Q: The target is a bacterial DUF2268 domain-containing protein, with this sequence: MYKINIIRSDSVYNNILKAPINDRDSIFTKEILVPFKKKFEVQHMPIYNDDKQTMSAIQFLDAFQISPKDLRMSDQMSIQYLNNDFWSNCEKYLKVAIDQFSNYSISSQVSNYHFTVLLGDRQKPLMYLNKNRGGDGGIPGYIMIYLVPSTSTINSMKSLIAHEVNHNMRYQYIDWDGGSLIELIIAEGLAENYVESLYGKAHIGPWVTNTN

The starting minibinder is: SRRFRLFPVLLKLAELIARAEERSDDPDDPDPDEDEIERILAEAARLFEAGDPEGMEKHVEENKDELISVNDPETIELMIFVLLYMLMLFLFRR

A: Everything said here about binding rests on how interfaces rate in predicted structures, so structures and outcomes alike are computed, not measured.

Q: The first variant has arginine in place of Glu21 and lysine in place of Met88. On binder helix 1, Glu21 grazes the target's Tyr128 and Leu129; on helix 4, Met88 rests against its Leu184. What happens?

A: Computed binding goes up, and this becomes the incumbent, carrying both mutations forward. Arg21 remains peripheral. Lys88 keeps the Leu184 contact and forms salt bridges with the target's Glu164 and Glu188. Lysine plausibly suits this spot, with a greasy stem for the leucine and a positive tip for the acids, though neither mutation is tested alone.

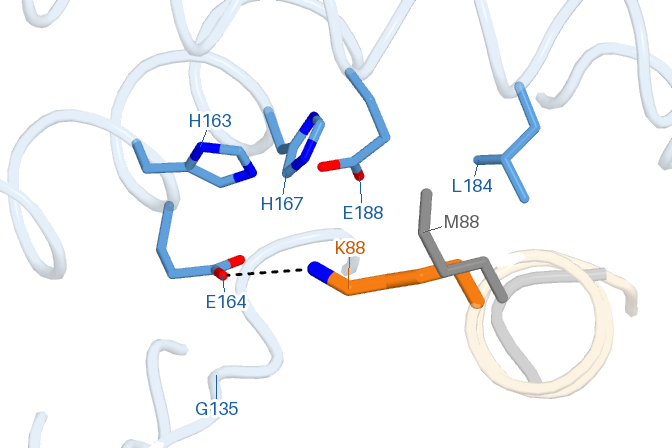
Lysine (orange) in place of Met88 (gray), with target residues in blue, including Glu164, Leu184 and Glu188. Dashes in these pictures mark polar contacts in a single prediction; a bond that most other predictions lack is treated as absent in the text.

Q: What about glutamine in place of Phe4, which lies against the target's Gln53, Thr54 and Met55, and isoleucine in place of that new Lys88?

A: Computed binding holds about level, so the incumbent stays. Gln4 hydrogen-bonds to the target backbone at His44 and Met55. Ile88 has no salt bridges but packs against the target's Leu184 and Glu188. Either packing can stand in for the charge, or the mutations offset each other.

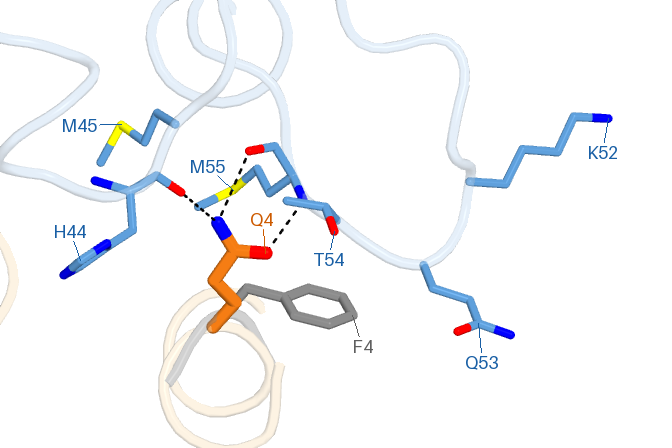
Glutamine in place of Phe4, near the target's His44, Thr54 and Met55.

Q: Suppose serine goes in place of Lys88, with its salt bridges and packing, and isoleucine in place of Phe90, which touches the target's Met45, Met55 and Phe60.

A: That variant comes out behind in the prediction. Ser88 hardly reaches the target's Trp176 and Leu184, and Ile90 retains only Phe60. Both side chains shrink, so lost packing is a likely cause. Serine also supplies neither lysine's charge nor isoleucine's bulk.

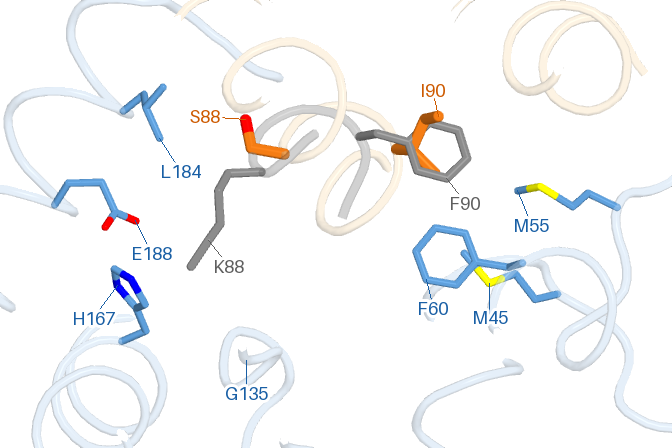
Serine in place of Lys88 and isoleucine in place of Phe90, with the target's Met55, Phe60, Leu184 and Glu188.

Q: On helix 1, Phe7 nestles among the target's Met55, Phe60, Ala63 and Leu126, and Ile17 meets its Leu129. How do tyrosine in place of Phe7 and methionine in place of Ile17 fare?

A: Computed binding goes down sharply. Tyr7 hydrogen-bonds to the backbone of the target's Phe60 but loses Leu126, while Met17 only brushes Leu129. A hydroxyl may fit poorly in this greasy site even with a partner, although the looser contact at position 17 could contribute.

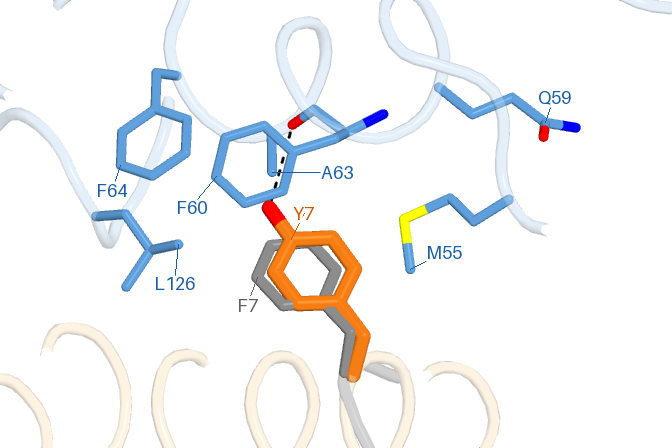
Tyrosine in place of Phe7, among the target's Met55, Phe60, Ala63 and Leu126.

Q: Next are phenylalanine in place of Tyr85 and histidine in place of Leu87, on helix 4. Tyr85 covers the target's Leu181, Leu184, Ile185 and Glu188; Leu87 contacts its Phe64 and Leu126.

A: The pair falls far behind in the prediction, with no reliable bound arrangement to inspect. I suspect the polar histidine facing hydrophobic target residues more than the missing hydroxyl, but that is inference.

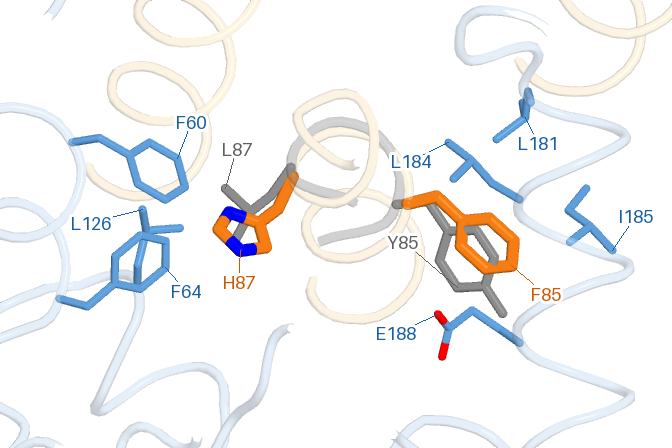
Phenylalanine in place of Tyr85 and histidine in place of Leu87, with the target's Phe64, Leu126, Leu181 and Ile185.

Q: And tryptophan in place of Phe4, beside the target's loop from Gln53 to Met55, with phenylalanine in place of Leu83, which touches its Leu126?

A: Computed binding goes down. Trp4 keeps the loop contacts and adds a hydrogen bond to the target's Gln53 backbone, and Phe83 reaches both Leu126 and Leu129. These added contacts don't explain the decline; perhaps one of the larger rings disturbs how the binder sits.

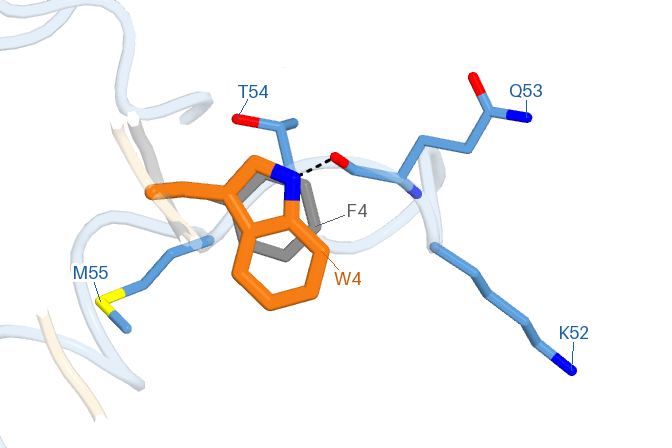
Tryptophan in place of Phe4, beside the target's Gln53, Thr54 and Met55.

Q: Take histidine in place of Phe4, at that same loop, and methionine in place of Phe92, which sits at the end of helix 4 against the target's His167, Trp176 and Leu184.

A: The prediction shows little change. His4 skims the loop, and Met92 shifts to the target's Tyr171. Position 4 apparently needs no tight packing, and a flexible hydrophobic residue seems acceptable at 92.

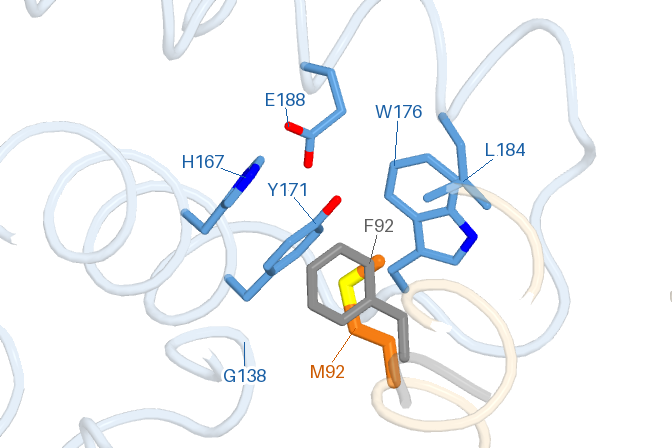
Methionine in place of Phe92, near the target's His167, Tyr171 and Trp176.

Q: What follows from leucine in place of Phe7, in the site around the target's Phe60, and glutamate in place of Leu91, which also leans on Phe60?

A: A steep drop in computed binding, and no dependable placement of the binder. Leucine may underfill the space the ring occupied, and burying glutamate's charge against an aromatic surface would be costly. Either could be responsible.

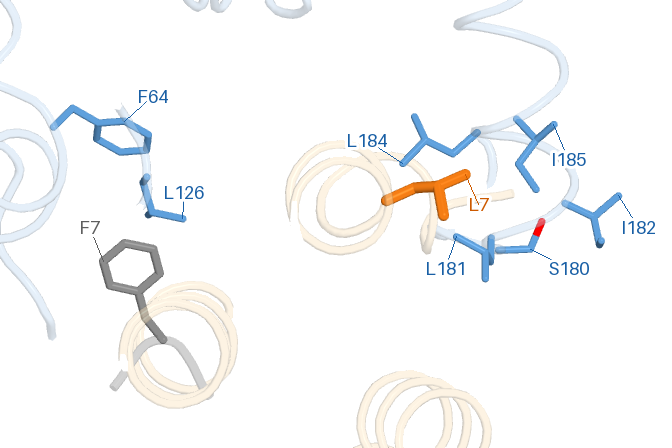
Leucine in place of Phe7, laid onto the earlier design's pose, with the target's Phe64, Leu126 and Leu181.

Q: How about isoleucine in place of Phe4 and alanine in place of Phe7, the rings that share the target's Met55?

A: This variant comes out far behind in the prediction. Ile4 contacts the target's Met45 and Thr54. Ala7 still touches Met55 and Phe60 but loses Ala63 and Leu126. Since position 4 accepts several replacements, the missing ring at 7 is the likelier cause.

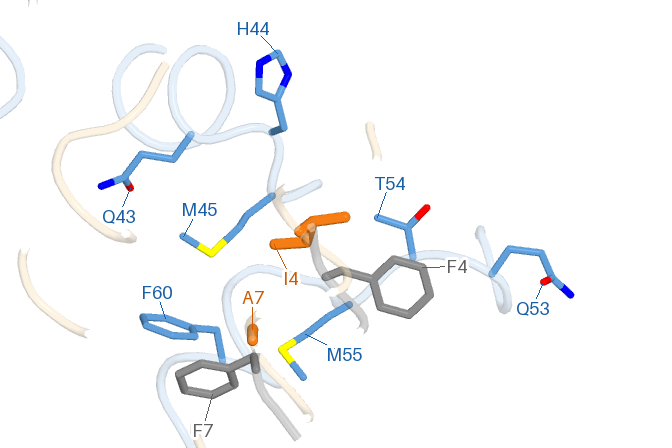
Isoleucine in place of Phe4 and alanine in place of Phe7, with the target's Met45, Thr54, Met55 and Phe60.

Q: Leu11, on helix 1, meets the target's Ala63 and Leu126, and Tyr85 lies along its helix around Leu184. What do phenylalanine in place of Leu11 and histidine in place of Tyr85 do?

A: They leave computed binding about where it was. Phe11 rests on the target's Pro125 and Leu126, and His85 keeps Ile185 and Glu188. The binder's Met86 and Leu89 pick up the target's Leu181, so neighbors may compensate for the smaller ring.

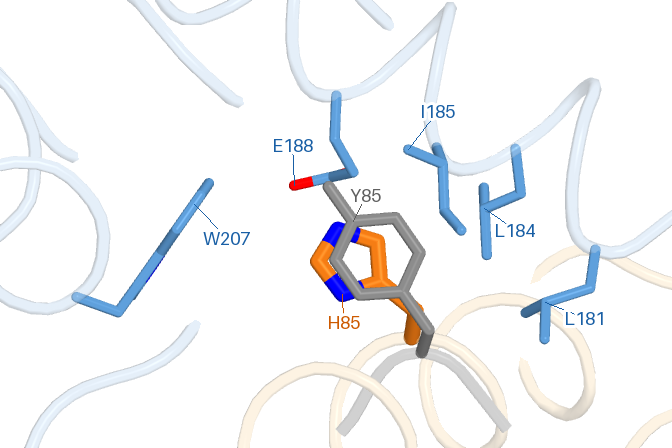
Histidine in place of Tyr85, near the target's Leu181, Ile185 and Glu188.

Q: Now leucine in place of Ala18, which touches the target's Tyr128, and proline in place of Glu77, a helix 4 residue with no lasting target contact.

A: Down goes computed binding. Leu18 adds the target's Pro125, and Pro77 stays off the interface, so their contacts offer little explanation. Proline lacks the backbone hydrogen that helices use and may unsettle helix 4, or leucine may crowd its site.

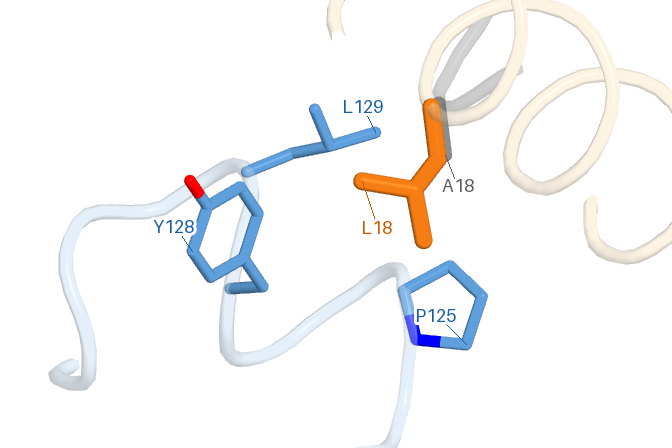
Leucine in place of Ala18, by the target's Pro125, Tyr128 and Leu129.

Q: What of alanine in place of Pro53, on binder helix 3 with no persistent target contact, and proline in place of the terminal Arg94, which lies on the target's Trp176?

A: It comes out roughly even in the prediction. Ala53 still makes no steady contact, and Pro94 settles against the target's Val42. A chain end can probably adapt to proline more easily than a helix can.

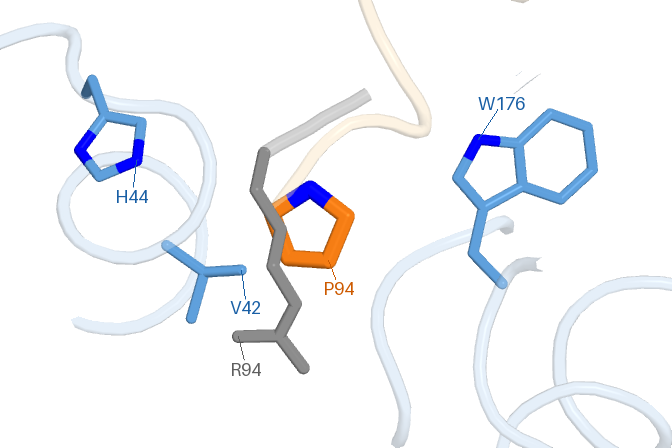
Proline in place of Arg94, with the target's Val42, His44 and Trp176.

Q: Consider histidine in place of Leu83 and phenylalanine in place of Leu91. Those leucines contact the target's Leu126 and Phe60, respectively.

A: Computed binding goes down a long way, and no trustworthy complex emerges. Both sites may favor leucine's shape, with histidine too polar or rigid and phenylalanine too bulky, but their effects can't be separated.

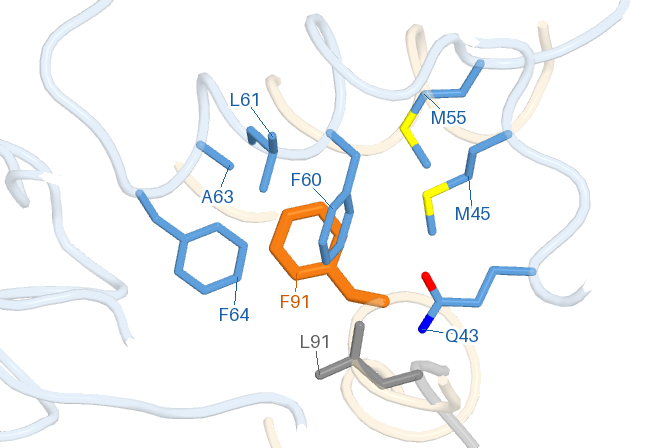
Phenylalanine in place of Leu91, laid onto the earlier design's pose, near the target's Met55, Phe60 and Phe64.

Q: And lysine in place of Phe4, by the target's Gln53 to Met55, together with proline in place of Arg94, by its Trp176?

A: Neither ahead nor behind in the prediction, to any clear degree. Lys4 keeps the target's Met55 and hydrogen-bonds to its Lys52 backbone, while Pro94 contacts Gln43 and His44. Both positions look like adaptable edges of the interface.

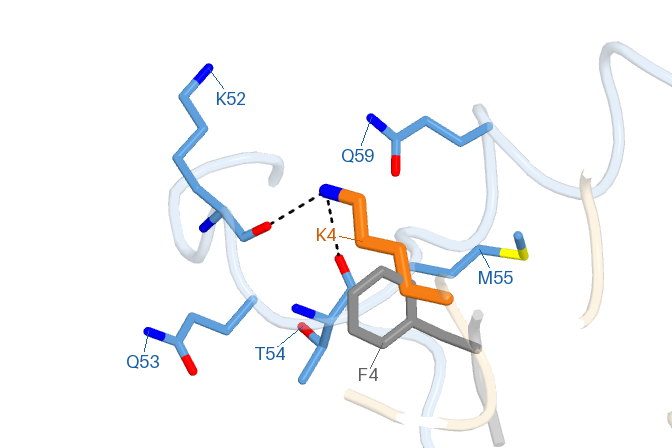
Lysine in place of Phe4, near the target's Lys52, Gln53 and Met55.

Q: Another variant has glutamine in place of Leu11 and serine in place of Tyr85. Leu11 touches the target's Ala63 and Leu126, and Tyr85 its Leu181, Leu184, Ile185 and Glu188.

A: It comes out ahead in the prediction and becomes the incumbent, so both mutations join Arg21 and Lys88. Gln11 and Ser85 make only glancing contact. However, the binder's Phe7 gains the target's Phe64, Phe81 gains Ile185, and Leu89 gains Trp176, though Leu87 loses Leu126. The replacements may let neighboring hydrophobic residues seat better; neither can be credited alone.

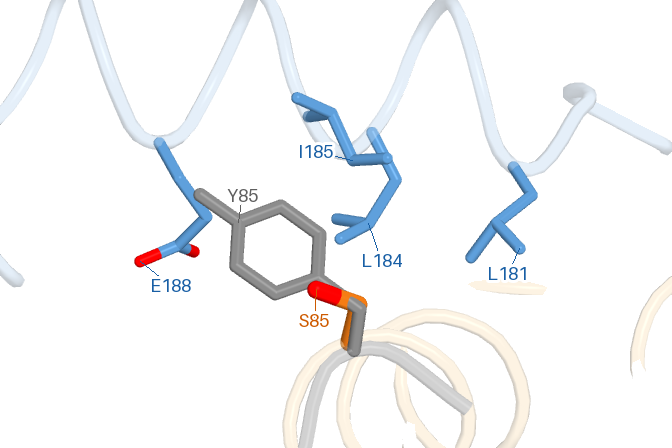
Serine in place of Tyr85, facing the target's Leu181, Leu184 and Ile185.

Q: From that incumbent, what about arginine in place of Phe7, now touching the target's Met55, Phe60, Ala63, Phe64 and Leu126, and asparagine in place of Leu89, against its Trp176, Ser180 and Leu181?

A: Computed binding goes down heavily, leaving no credible docked structure. A charge in the greasy site at 7 is probably unfavorable, and asparagine would also remove hydrophobic packing at 89.

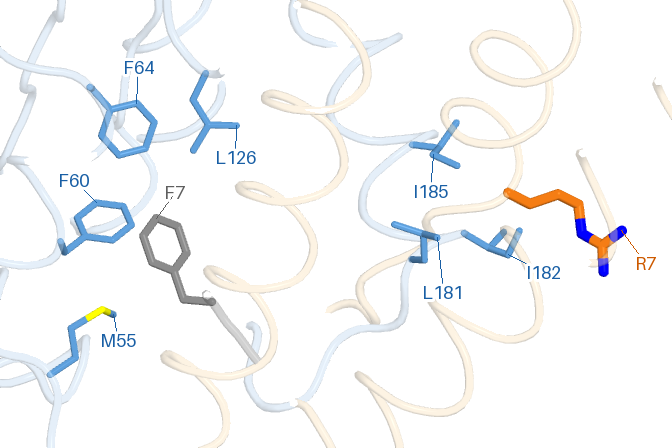
Arginine in place of Phe7, laid onto the earlier design's pose, with the target's Met55, Phe60, Phe64 and Leu126.

Q: In the binder's tail, Arg93 hydrogen-bonds to the target's Gly179 backbone, and Arg94 to its Gly138 backbone while touching Val42. What happens with threonine in place of Arg93 and tryptophan in place of Arg94?

A: Computed binding is essentially unchanged, and the incumbent stands. Thr93 hydrogen-bonds to the target's Trp176. Trp94 lies against Val42, Gln43 and Ile139, with a backbone hydrogen bond to His44. The tail seems to trade one set of contacts for a comparable one.

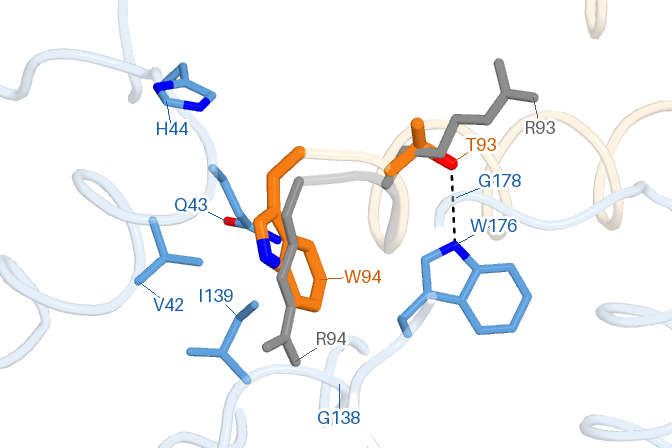
Threonine in place of Arg93 and tryptophan in place of Arg94, with the target's Val42, His44, Ile139 and Trp176.

Q: What about arginine in place of Ser1, which grazes the target's Gln53, and tyrosine in place of Leu83, which rests on its Leu126?

A: The variant lands far behind in the prediction, without a convincing bound position. Ser1 is peripheral, so tyrosine is the stronger suspect. Every ring tried at 83 accompanies a decline, though always alongside another mutation.

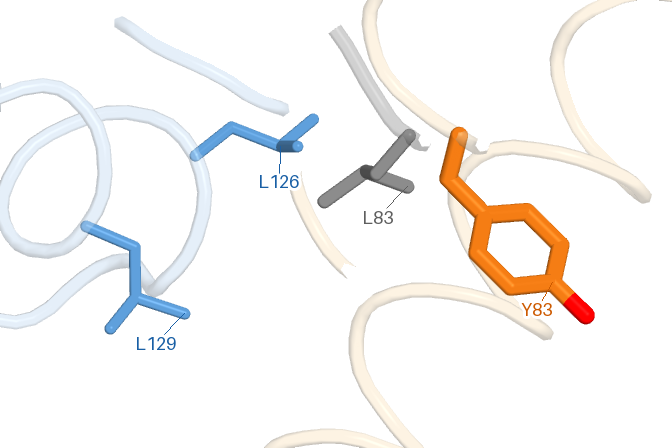
Tyrosine in place of Leu83, beside the target's Leu126 and Leu129.

Q: Which design is best overall?

A: The one with glutamine in place of Leu11, arginine in place of Glu21, serine in place of Tyr85 and lysine in place of Met88. It comes out ahead of the start in the prediction, with a confidently modelled interface: SRRFRLFPVLQKLAELIARARERSDDPDDPDPDEDEIERILAEAARLFEAGDPEGMEKHVEENKDELISVNDPETIELMIFVLLSMLKLFLFRR

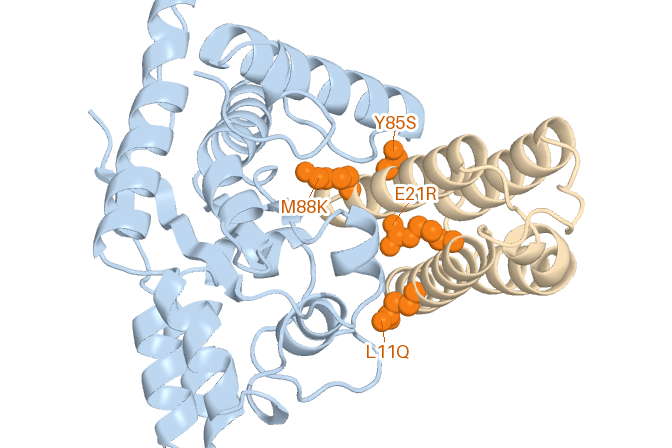
The final complex, with the target pale blue, the binder pale orange and side chains that differ from the start as orange spheres.

Q: So what does this target want from a binder?

A: The predictions favor hydrophobic side chains from helices 1 and 4 against the target's Met55, Phe60, Ala63, Phe64 and Leu126. That means phenylalanine at binder position 7, leucines at 83, 87 and 91, and probably phenylalanine at 90. Leucine at 89 and phenylalanine or methionine at 92 suit the region around the target's Trp176. Position 88 does well with lysine, reaching the target's Glu164 and Glu188 across Leu184, though isoleucine appears workable.

Polar residues at 11 and 85 are favored as a pair, while position 4 and the tail accept varied chemistry. As these lessons come from paired mutations, the cautions are inferences: avoid replacing Phe7, putting rings at 83, adding polarity or charge at 87, 89 or 91, shrinking 88 and 90 together, or placing proline within helix 4. Extra contacts alone do not reliably raise computed binding.